Substitutions in a minibinder against dephospho-CoA kinase

Target sequence: MIICVCGMIGAGKSLYCKGKNGIVSDCDELGDKEKQLDFTLENELKSENIYHITCYPTQKEREIFKNMDVKYIWINTTYSQCRNNILRRGRERDLKNMVAVLQRNEDILNRYLHSEIRFEVIDIFQTNERW

Starting binder sequence: DDDDDKDDDDDDDEQLKAFYYFIEEILEEAEKGNEKDIKKLHKELIAMAEYLIEMVSNPESRKKVKKIYKELKSIDTLDPDNLEKLLDILEQ

The two are predicted to dock like this:
């Protein structure tokens, strides 16, 4: 099954996947969205679960995933917590572009809030912030 | 660049650099005249200062962030002049 792990930049998508058994498909490791999607589709039958990490699924991803066994997860970290997470553990490219990163997170959150996708909502940064 | 070695006393420097970059980026937006975005970025800058006051362990660095926080709360509208004043505080 494909598990599409969604959320804002800094929400903890990779941290969520780190504790799971399965193949992880991450654009940051694979280079671009097309290579990530190809990797997900090539490995979909090789493991019980494949975790496809994206902030929000593209139209192309949603169209392809429509005909497959897919579950959508939203990592429900608040906008403010995502900002704080980026400040604490962020990559240099994000820290040097915080205005753009925060504007993108606002767009990602807006897409989620108006989404027709039925997400399973997951909270990871509530009272237990350590991992 | 993927290890916990970045979690020692130099973490204050990294967080202050990120704060400095953010203020510089907002200064660029203010110079372009993006006034709608500036109101939102003012609130974000206040929130970031509040977070850093709790996270920064160095007393001199925390004092700088507290001074910036007080200036931000007293400012009605961010502009290039008051943003440059905030950068000067961090450069002390």
């Amino acid at each position: 099954m494909i598990i599409c792990v969604c959320g804002m930049i800094g929400a903890g998508k990779s941290l969520y996947c780190k504790g799971k058994n399965g193949i992880v498909s991450d654009c940051d490791e694979l280079g671009d969205k097309e290579k990530q999607l190809d990797f997900t589709l090539e490995n979909e039958l090789k493991s019980e679960n494949i975790y496809h990490i994206t902030c929000y699924p593209t139209q192309k991803e949603r169209e392809i995933f429509k005909n497959m066994d897919v579950k959508y997860i939203w990592i429900n970290t608040t906008y403010s917590q995502c900002r704080n997470n980026i400040l604490r553990r962020g990559r240099e490219r994000d820290l040097k572009n915080m205005v753009a990163v925060l504007q993108r997170n606002e767009d990602i959150l807006n897409r989620y809030l108006h989404s027709e996708i039925r997400f399973e909502v997951i909270d990871i940064f509530q009272t237990n912030e350590r991992w | 660049d993927d290890d916990d070695d970045k979690d020692d006393d130099d973490d204050d420097d990294e967080q202050l650099k990120a704060f400095y970059y953010f203020i510089e980026e907002i200064l660029e937006e203010a110079e372009k005249g993006n006034e709608k975005d500036i109101k939102k970025l003012h609130k974000e800058l206040i929130a970031m200062a509040e977070y850093l006051i709790e996270m920064v362990s160095n007393p001199e660095s925390r004092k700088k962030v507290k001074k910036i926080y007080k200036e931000l709360k007293s400012i009605d509208t961010l502009d290039p002049d008051n943003l440059e004043k905030l950068l000067d505080i961090l450069e002390q």

All structures and effects on binding described here are computed, not measured.

1. A18->I in the binder's first helix and Y51->H in its second are together expected to reduce affinity. One adds branched bulk, and the other exchanges a large aromatic ring for a smaller, more polar one. Neither the starting design nor this variant can be placed reliably on the target, so contacts cannot explain the difference. The starting design remains the parent.

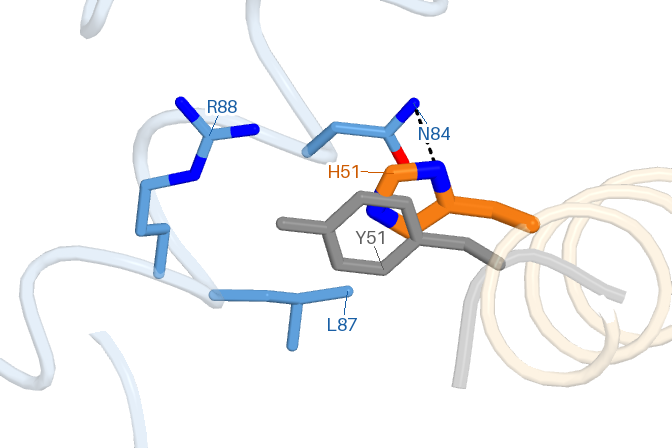
Y51->H near target N84, L87 and R88, with the old side chain in gray, the new one in orange and the target's residues in blue. Dashes in these pictures mark polar contacts in a single prediction; the text goes by what most predictions agree on, which may be fewer bonds.

2. K17->R in the first helix and A47->G in the second are favored by the calculation. The binder now has a definable position, with G47 lightly touching target R83 and N84, while R17 finds no consistent partner. Removing the methyl group at 47 may let the second helix approach the target more closely, although the pair does not isolate that effect. Both substitutions are carried forward.

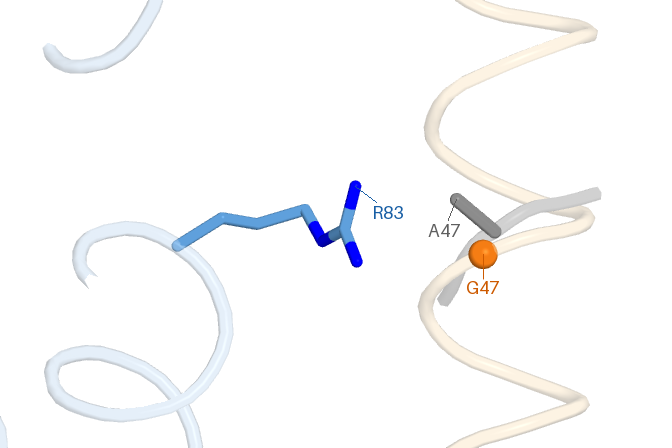
A47->G beside target R83.

3. Q15->F and E25->Q, both in the first helix, are expected to enhance affinity. Binder Q15 only grazes target L87 and R88, whereas F15 rests against R88, whose long side chain offers a surface for an aromatic ring. Binder Q25 keeps the glutamate's packing with target N97 and V99 and its hydrogen bonds to the backbone of M98 and V99, and adds a bond to the backbone of K96. An amide can donate as well as accept hydrogen bonds, which plausibly suits exposed backbone. The binder also shifts, separating its E44 from target R83 and its L52 from target L87, so the gain may not be purely local. This variant becomes the parent.

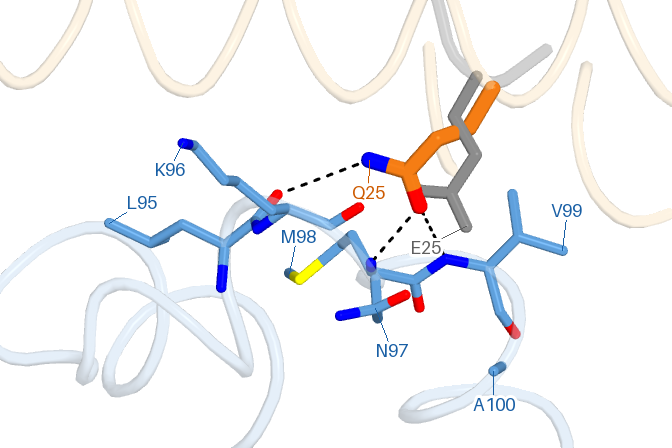
E25->Q alongside the target segment from L95 to A100.

4. The calculation strongly disfavors A18->V with I26->W, both in the first helix. In the parent, A18 lies against target L95 and I26 brushes target V99. With the larger side chains, the binder has no dependable placement. Crowding is a reasonable inference, though either substitution could be responsible, and neither is kept.

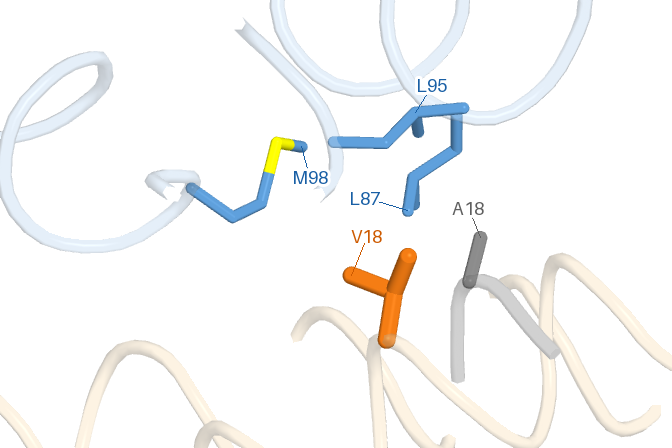
A18->V among target L87, L95 and M98.

5. Q25->L and the neighboring I26->L are expected to reduce affinity sharply. The modelled complex becomes too uncertain to assign contacts. Leucine at 25 cannot replace the side-chain hydrogen bonds that glutamine offers to the target backbone at K96, M98 and V99. That seems a likelier cause than reshaping binder I26, which only just reaches target V99, but the two are not tested separately. The parent stands.

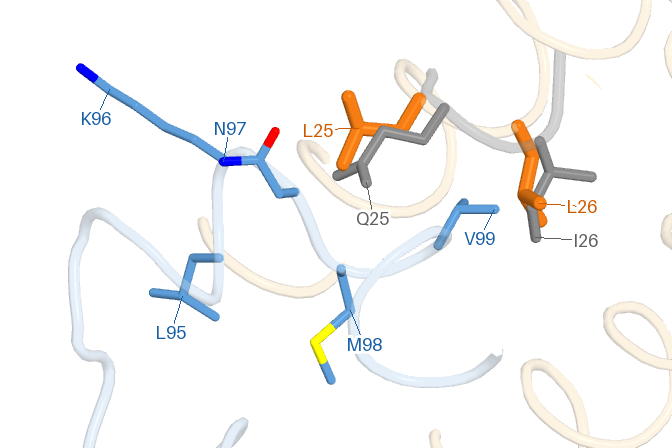
Q25->L and I26->L next to target residues L95 to V99.

6. L41->D with M48->L, in the second helix, is strongly disfavored by the calculation. The parent sets L41 against target V99 and M48 against target R83 and L87, while the variant has no reliable binding position. Aspartate would bring a charge to a nonpolar contact, and branched leucine may not fit where flexible methionine does. Both are dropped.

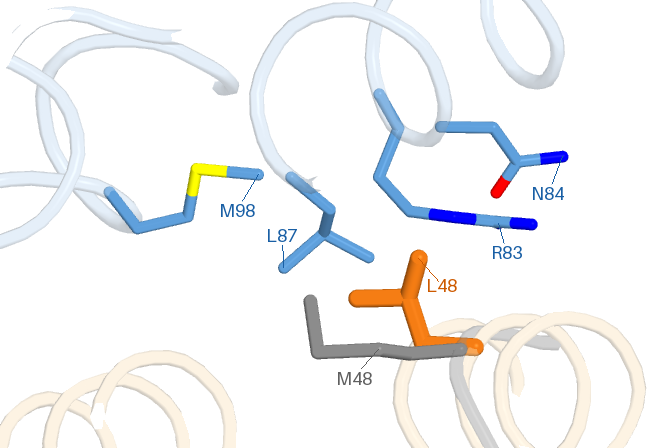
M48->L near target R83, N84, L87 and M98, with the variant laid onto the earlier design's pose.

7. Y21->H in the first helix and E54->K in the second are expected to reduce affinity. Binder Y21 leans on target K96, but the smaller H21 loses that contact and only skims target L95. Position 54 has no persistent target partner with either charge. The visible change is therefore at 21, though an indirect effect of the charge reversal cannot be excluded. The parent is unchanged.

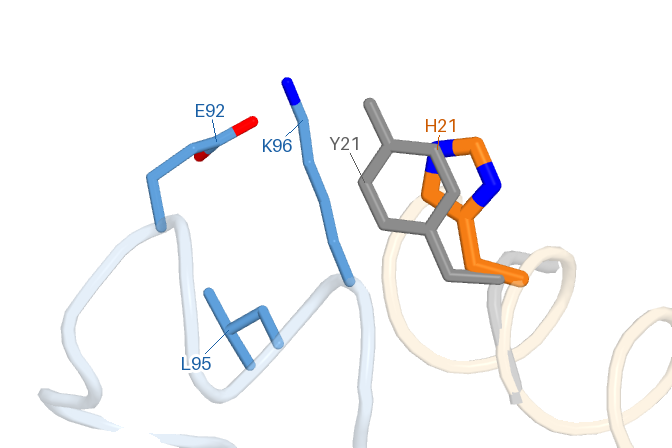
Y21->H facing target E92, L95 and K96.

8. The calculation disfavors Q25->E in the first helix combined with M55->A in the second. Restoring glutamate preserves packing with target N97 and V99 and bonds to the backbone of M98 and V99, but removes the bond to the K96 backbone. Alanine at 55 gives up methionine's faint contact with target R88. The result agrees with variant 3 in suggesting an amide at 25, again with a second substitution involved. Q25 and M55 stay.

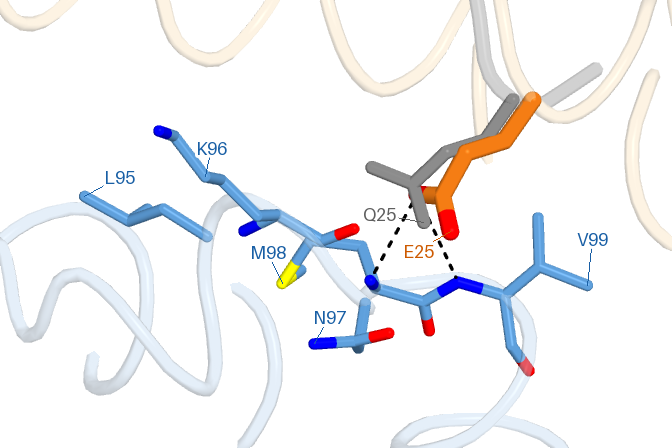
Q25->E alongside target residues L95 to V99.

9. A18->G, alone in the first helix, is expected to enhance affinity. The alanine's contact with target L95 gives way to a slight touch on L87, and the larger changes occur elsewhere. Binder R17 forms a salt bridge with target E92, binder Y21 hydrogen-bonds to the same glutamate, and binder E44 regains its packing with target R83, although binder Q25 loses its packing with target V99. Glycine usually costs helix stability, but here the space it frees may let its neighbors settle against the target. This reading also fits the poorer variants carrying isoleucine or valine at 18. G18 joins the parent.

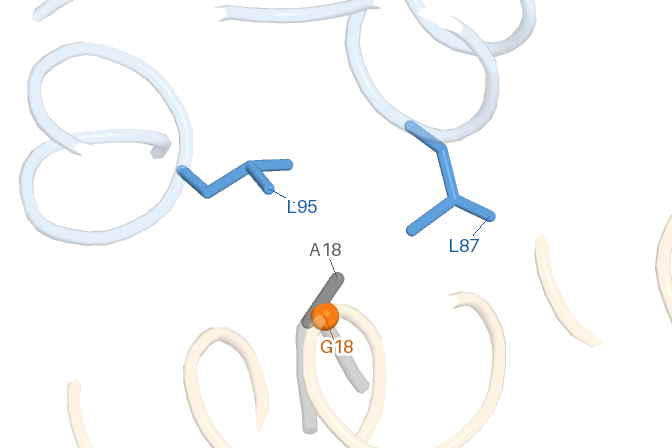
A18->G near target L87 and L95.

10. A large loss of affinity is predicted for F22->Y in the first helix with D37->N in the second. Binder F22 sits in a nonpolar patch formed by target M98, V99 and L102, and binder D37 hydrogen-bonds to target Q103. Despite the conservative look of both substitutions, the variant cannot be positioned with confidence. Burying a tyrosine hydroxyl in that patch could be costly, and removing the charge at 37 may also matter. Neither is retained.

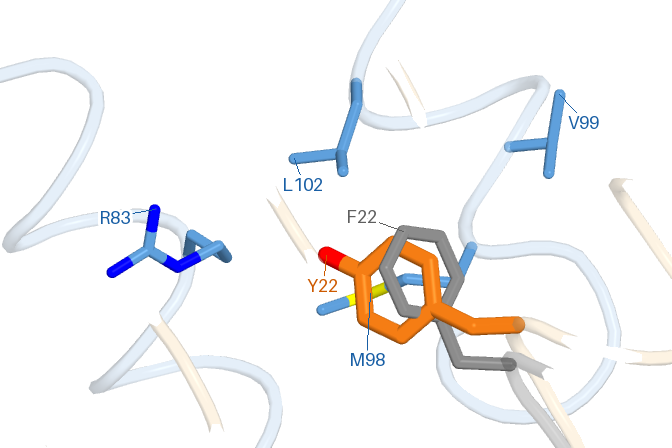
F22->Y among target R83, M98, V99 and L102, with the variant laid onto the earlier design's pose.

11. Y21->P in the first helix and D37->V in the second are strongly disfavored by the calculation. In the parent, Y21 bonds to target E92 and lies along L95 and K96, while D37 bonds to target Q103. Neither new side chain can make these hydrogen bonds, and proline is likely to distort the helix as well. No trustworthy arrangement of the complex emerges, and the parent is kept.

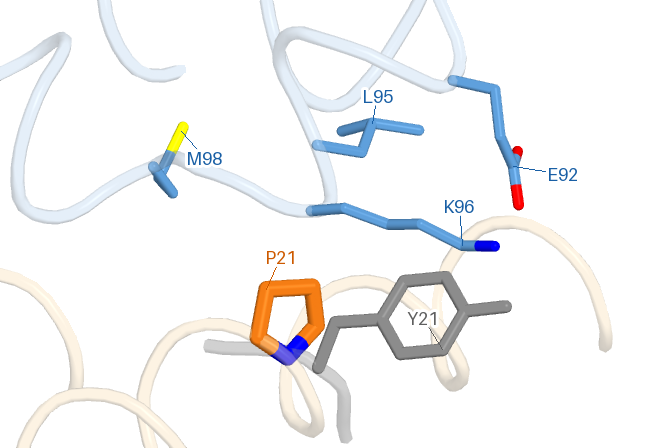
Y21->P near target E92, L95, K96 and M98, with the variant laid onto the earlier design's pose.

12. K40->I and E44->W, a turn apart in the second helix, are expected to reduce affinity greatly. They remove the salt bridges from binder K40 to target E106 and from binder E44 to target R83. E44 also fits against target Y79, R83 and L102, where tryptophan may be too bulky. The binder's placement becomes uncertain, plausibly because this area needs complementary charges more than added hydrophobic surface. Both substitutions are discarded.

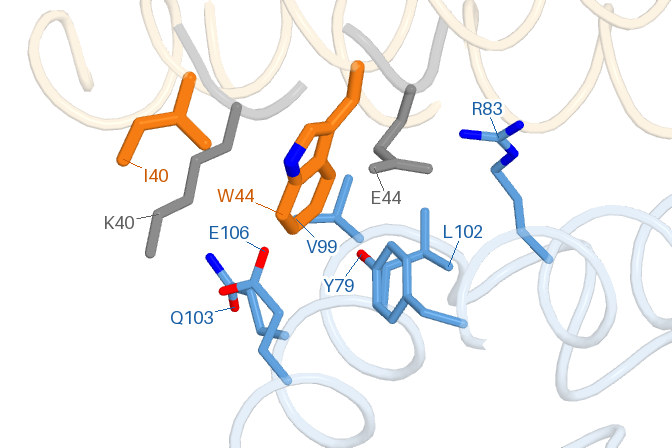
E44->W and K40->I facing target Y79, R83, V99, L102, Q103 and E106.

13. The single substitution Y21->L, in the first helix, is favored by the calculation. Leucine gives up the tyrosine's hydrogen bond to target E92 and its packing with L95 and K96, leaving only a light touch on L95. Binder R17 also comes close to the like-charged target K96. These contacts do not explain the gain, particularly as histidine makes a similar light touch in the disfavored variant 7. Leucine's greater tendency to form a helix, compared with tyrosine, histidine or proline, is one possible reason. L21 is carried forward.

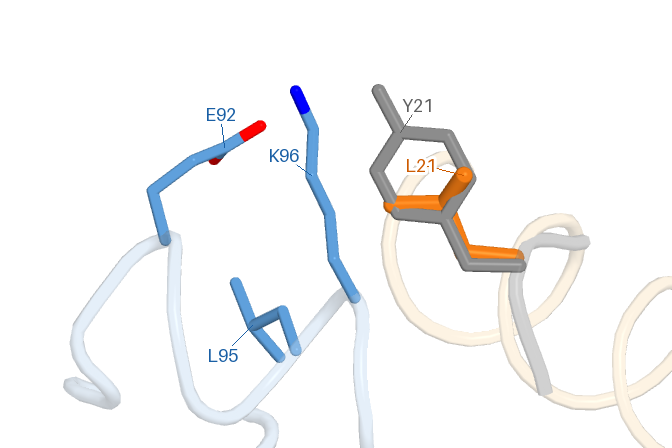
Y21->L facing target E92, L95 and K96.

14. F22->Y in the first helix, now paired with E44->Y in the second, is expected to reduce affinity sharply. The variant has no well-defined position on the target. As in variant 10, a hydroxyl is added where binder F22 meets target M98, V99 and L102. As in variant 12, an aromatic ring replaces the carboxylate that pairs with target R83. The repetition casts suspicion on both changes without isolating either, and the parent stands.

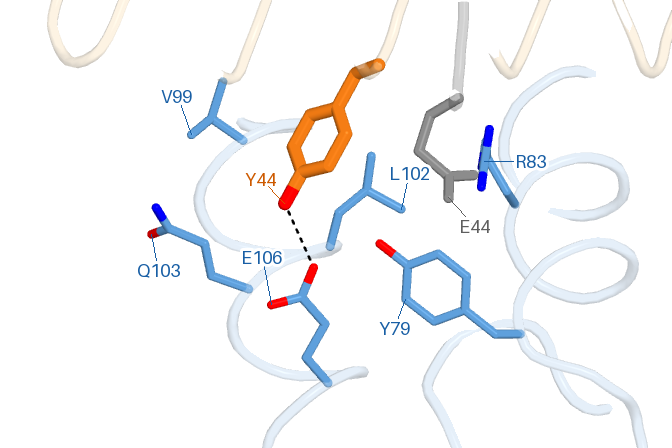
E44->Y near target Y79, R83, V99, L102, Q103 and E106.

15. The calculation strongly disfavors L41->F with G47->Y, both in the second helix. F41 meets target V99 just as leucine does. Y47 lies against target R83, but the hydrogen bond from the glycine's backbone to that arginine is gone. Binder E44 also loses contact with target L102, while binder K40 gains packing with target E106. The added bulk may prevent the helix from seating properly, consistent with the gain when position 47 shrinks in variant 2. Neither substitution is kept.

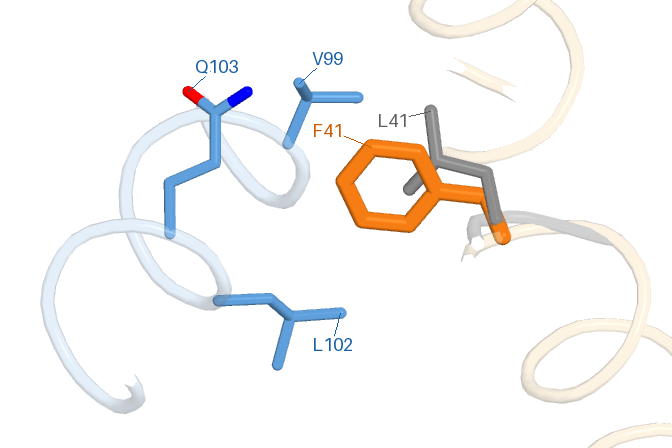
L41->F near target V99, L102 and Q103.

16. Y51->F and L52->Y, in the second helix, are expected to reduce affinity substantially. Locally little seems amiss: F51 retains contact with target N84 and L87 and adds R88, and Y52 still meets L87. Elsewhere, packing is lost between binder F15 and target R88, binder Q25 and target M98, and binder E44 and target R83, though binder K40 gains packing with target E106. A larger ring at 52 or the missing hydroxyl at 51 may disturb how the two helices sit. The parent is retained.

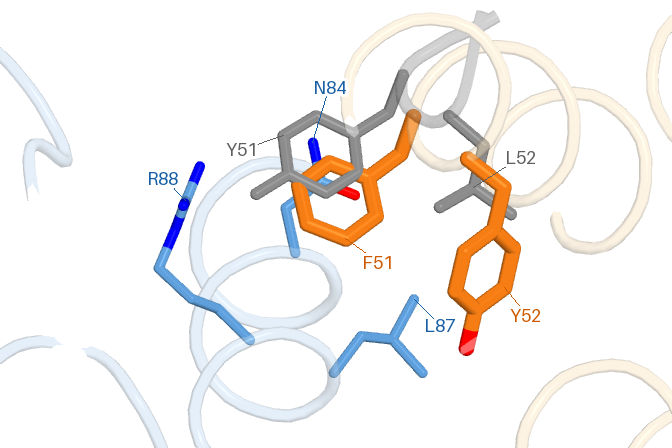
Y51->F and L52->Y beside target N84, L87 and R88.

17. D11->Q in the first helix and L52->I in the second are expected to enhance affinity. Q11 just reaches target R88, where the aspartate has no consistent partner, and I52 preserves the contact with target L87. Binder F15 now also rests on L87, while binder Q25 loses its bond to the target's K96 backbone. A better nonpolar fit around L87 may account for the gain, but credit cannot be divided between the substitutions. Both enter the parent.

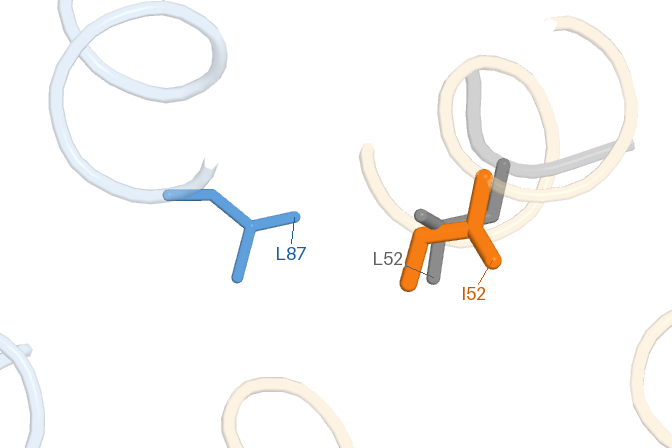
L52->I beside target L87.

18. E44->T, alone in the second helix, is strongly disfavored by the calculation. Threonine still touches target R83, but loses the salt bridge and the packing with target Y79 and L102. The backbone hydrogen bond from binder G47 to R83 also disappears, and a new contact between binder M48 and target M98 does not compensate. This is the clearest evidence for keeping E44, whose reach and negative charge both appear useful. Glutamate stays.

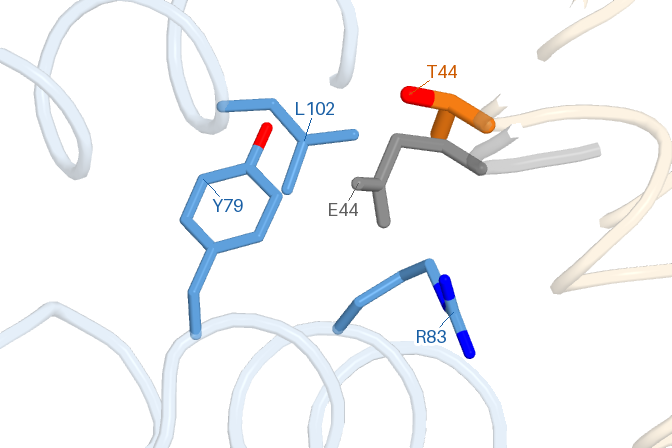
E44->T facing target Y79, R83 and L102.

19. E14->I in the first helix with E44->H in the second is expected to reduce affinity. I14 makes glancing contacts with target L87, R88 and G90, where glutamate has no lasting ones, and binder Q25 gains packing with target K96. H44 keeps the packing with target Y79, R83 and L102 and hydrogen-bonds to Y79 and R83, but lacks the salt bridge. Preserving shape and polarity may be why the loss is milder than with threonine, although I14 complicates the comparison. Neither is carried forward.

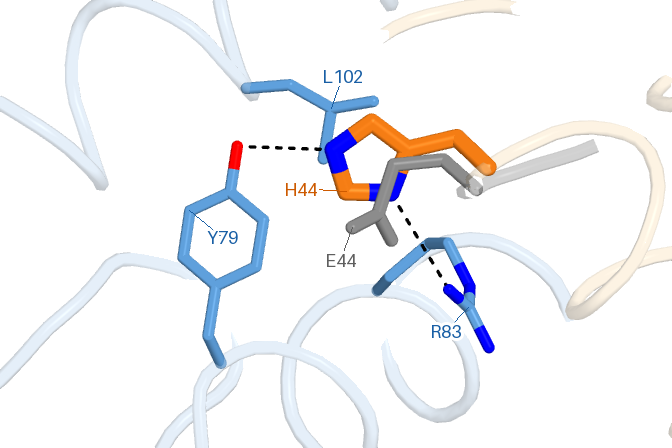
E44->H facing target Y79, R83 and L102.

The best design overall is variant 17, which carries D11->Q, Q15->F, K17->R, A18->G, Y21->L, E25->Q, A47->G and L52->I. It is very strongly favored over the starting design by the calculation, and its interface is predicted with confidence.

Final binder sequence: DDDDDKDDDDQDDEFLRGFYLFIEQILEEAEKGNEKDIKKLHKELIGMAEYIIEMVSNPESRKKVKKIYKELKSIDTLDPDNLEKLLDILEQ

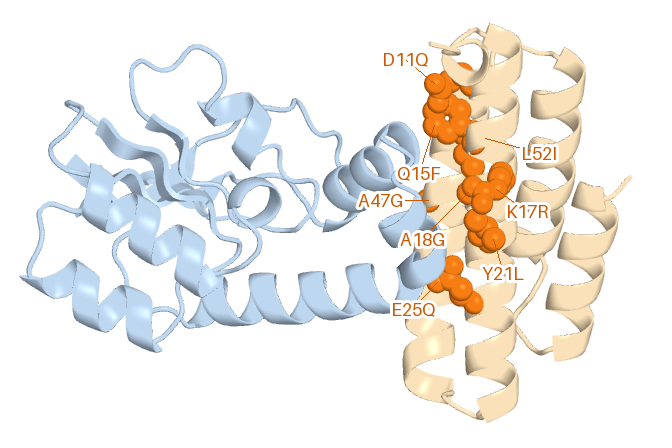
The whole final complex, with the target in pale blue, the binder in pale orange and side chains that differ from the start as orange spheres.

The predictions favor a binder that lays two helices across the target's helical surface from Y79 to E106. Nonpolar side chains carry much of the interface: binder F15, M48, Y51 and I52 gather around target L87, binder L21 meets target L95, and binder F22 covers target M98, V99 and L102, with binder L41 and E29 also against V99. Position 25 appears best served by an amide that bonds to the target backbone, at L95, M98 and V99 in the final model. Complementary charges pair binder R17 with target E92, binder K40 with target E106 and, with the firmest support, binder E44 with target R83. Glycine is favored at 18 and, on less direct evidence, at 47, where the binder's backbone bonds to target R83.

The calculations argue most directly against replacing the glutamate at 44 with a short, neutral side chain. From paired substitutions, they also caution against added bulk at 18 and 47, aromatic rings at 41, 44 and 52, a hydroxyl on F22, a charge at 41, a nonpolar residue at 25 and proline at 21.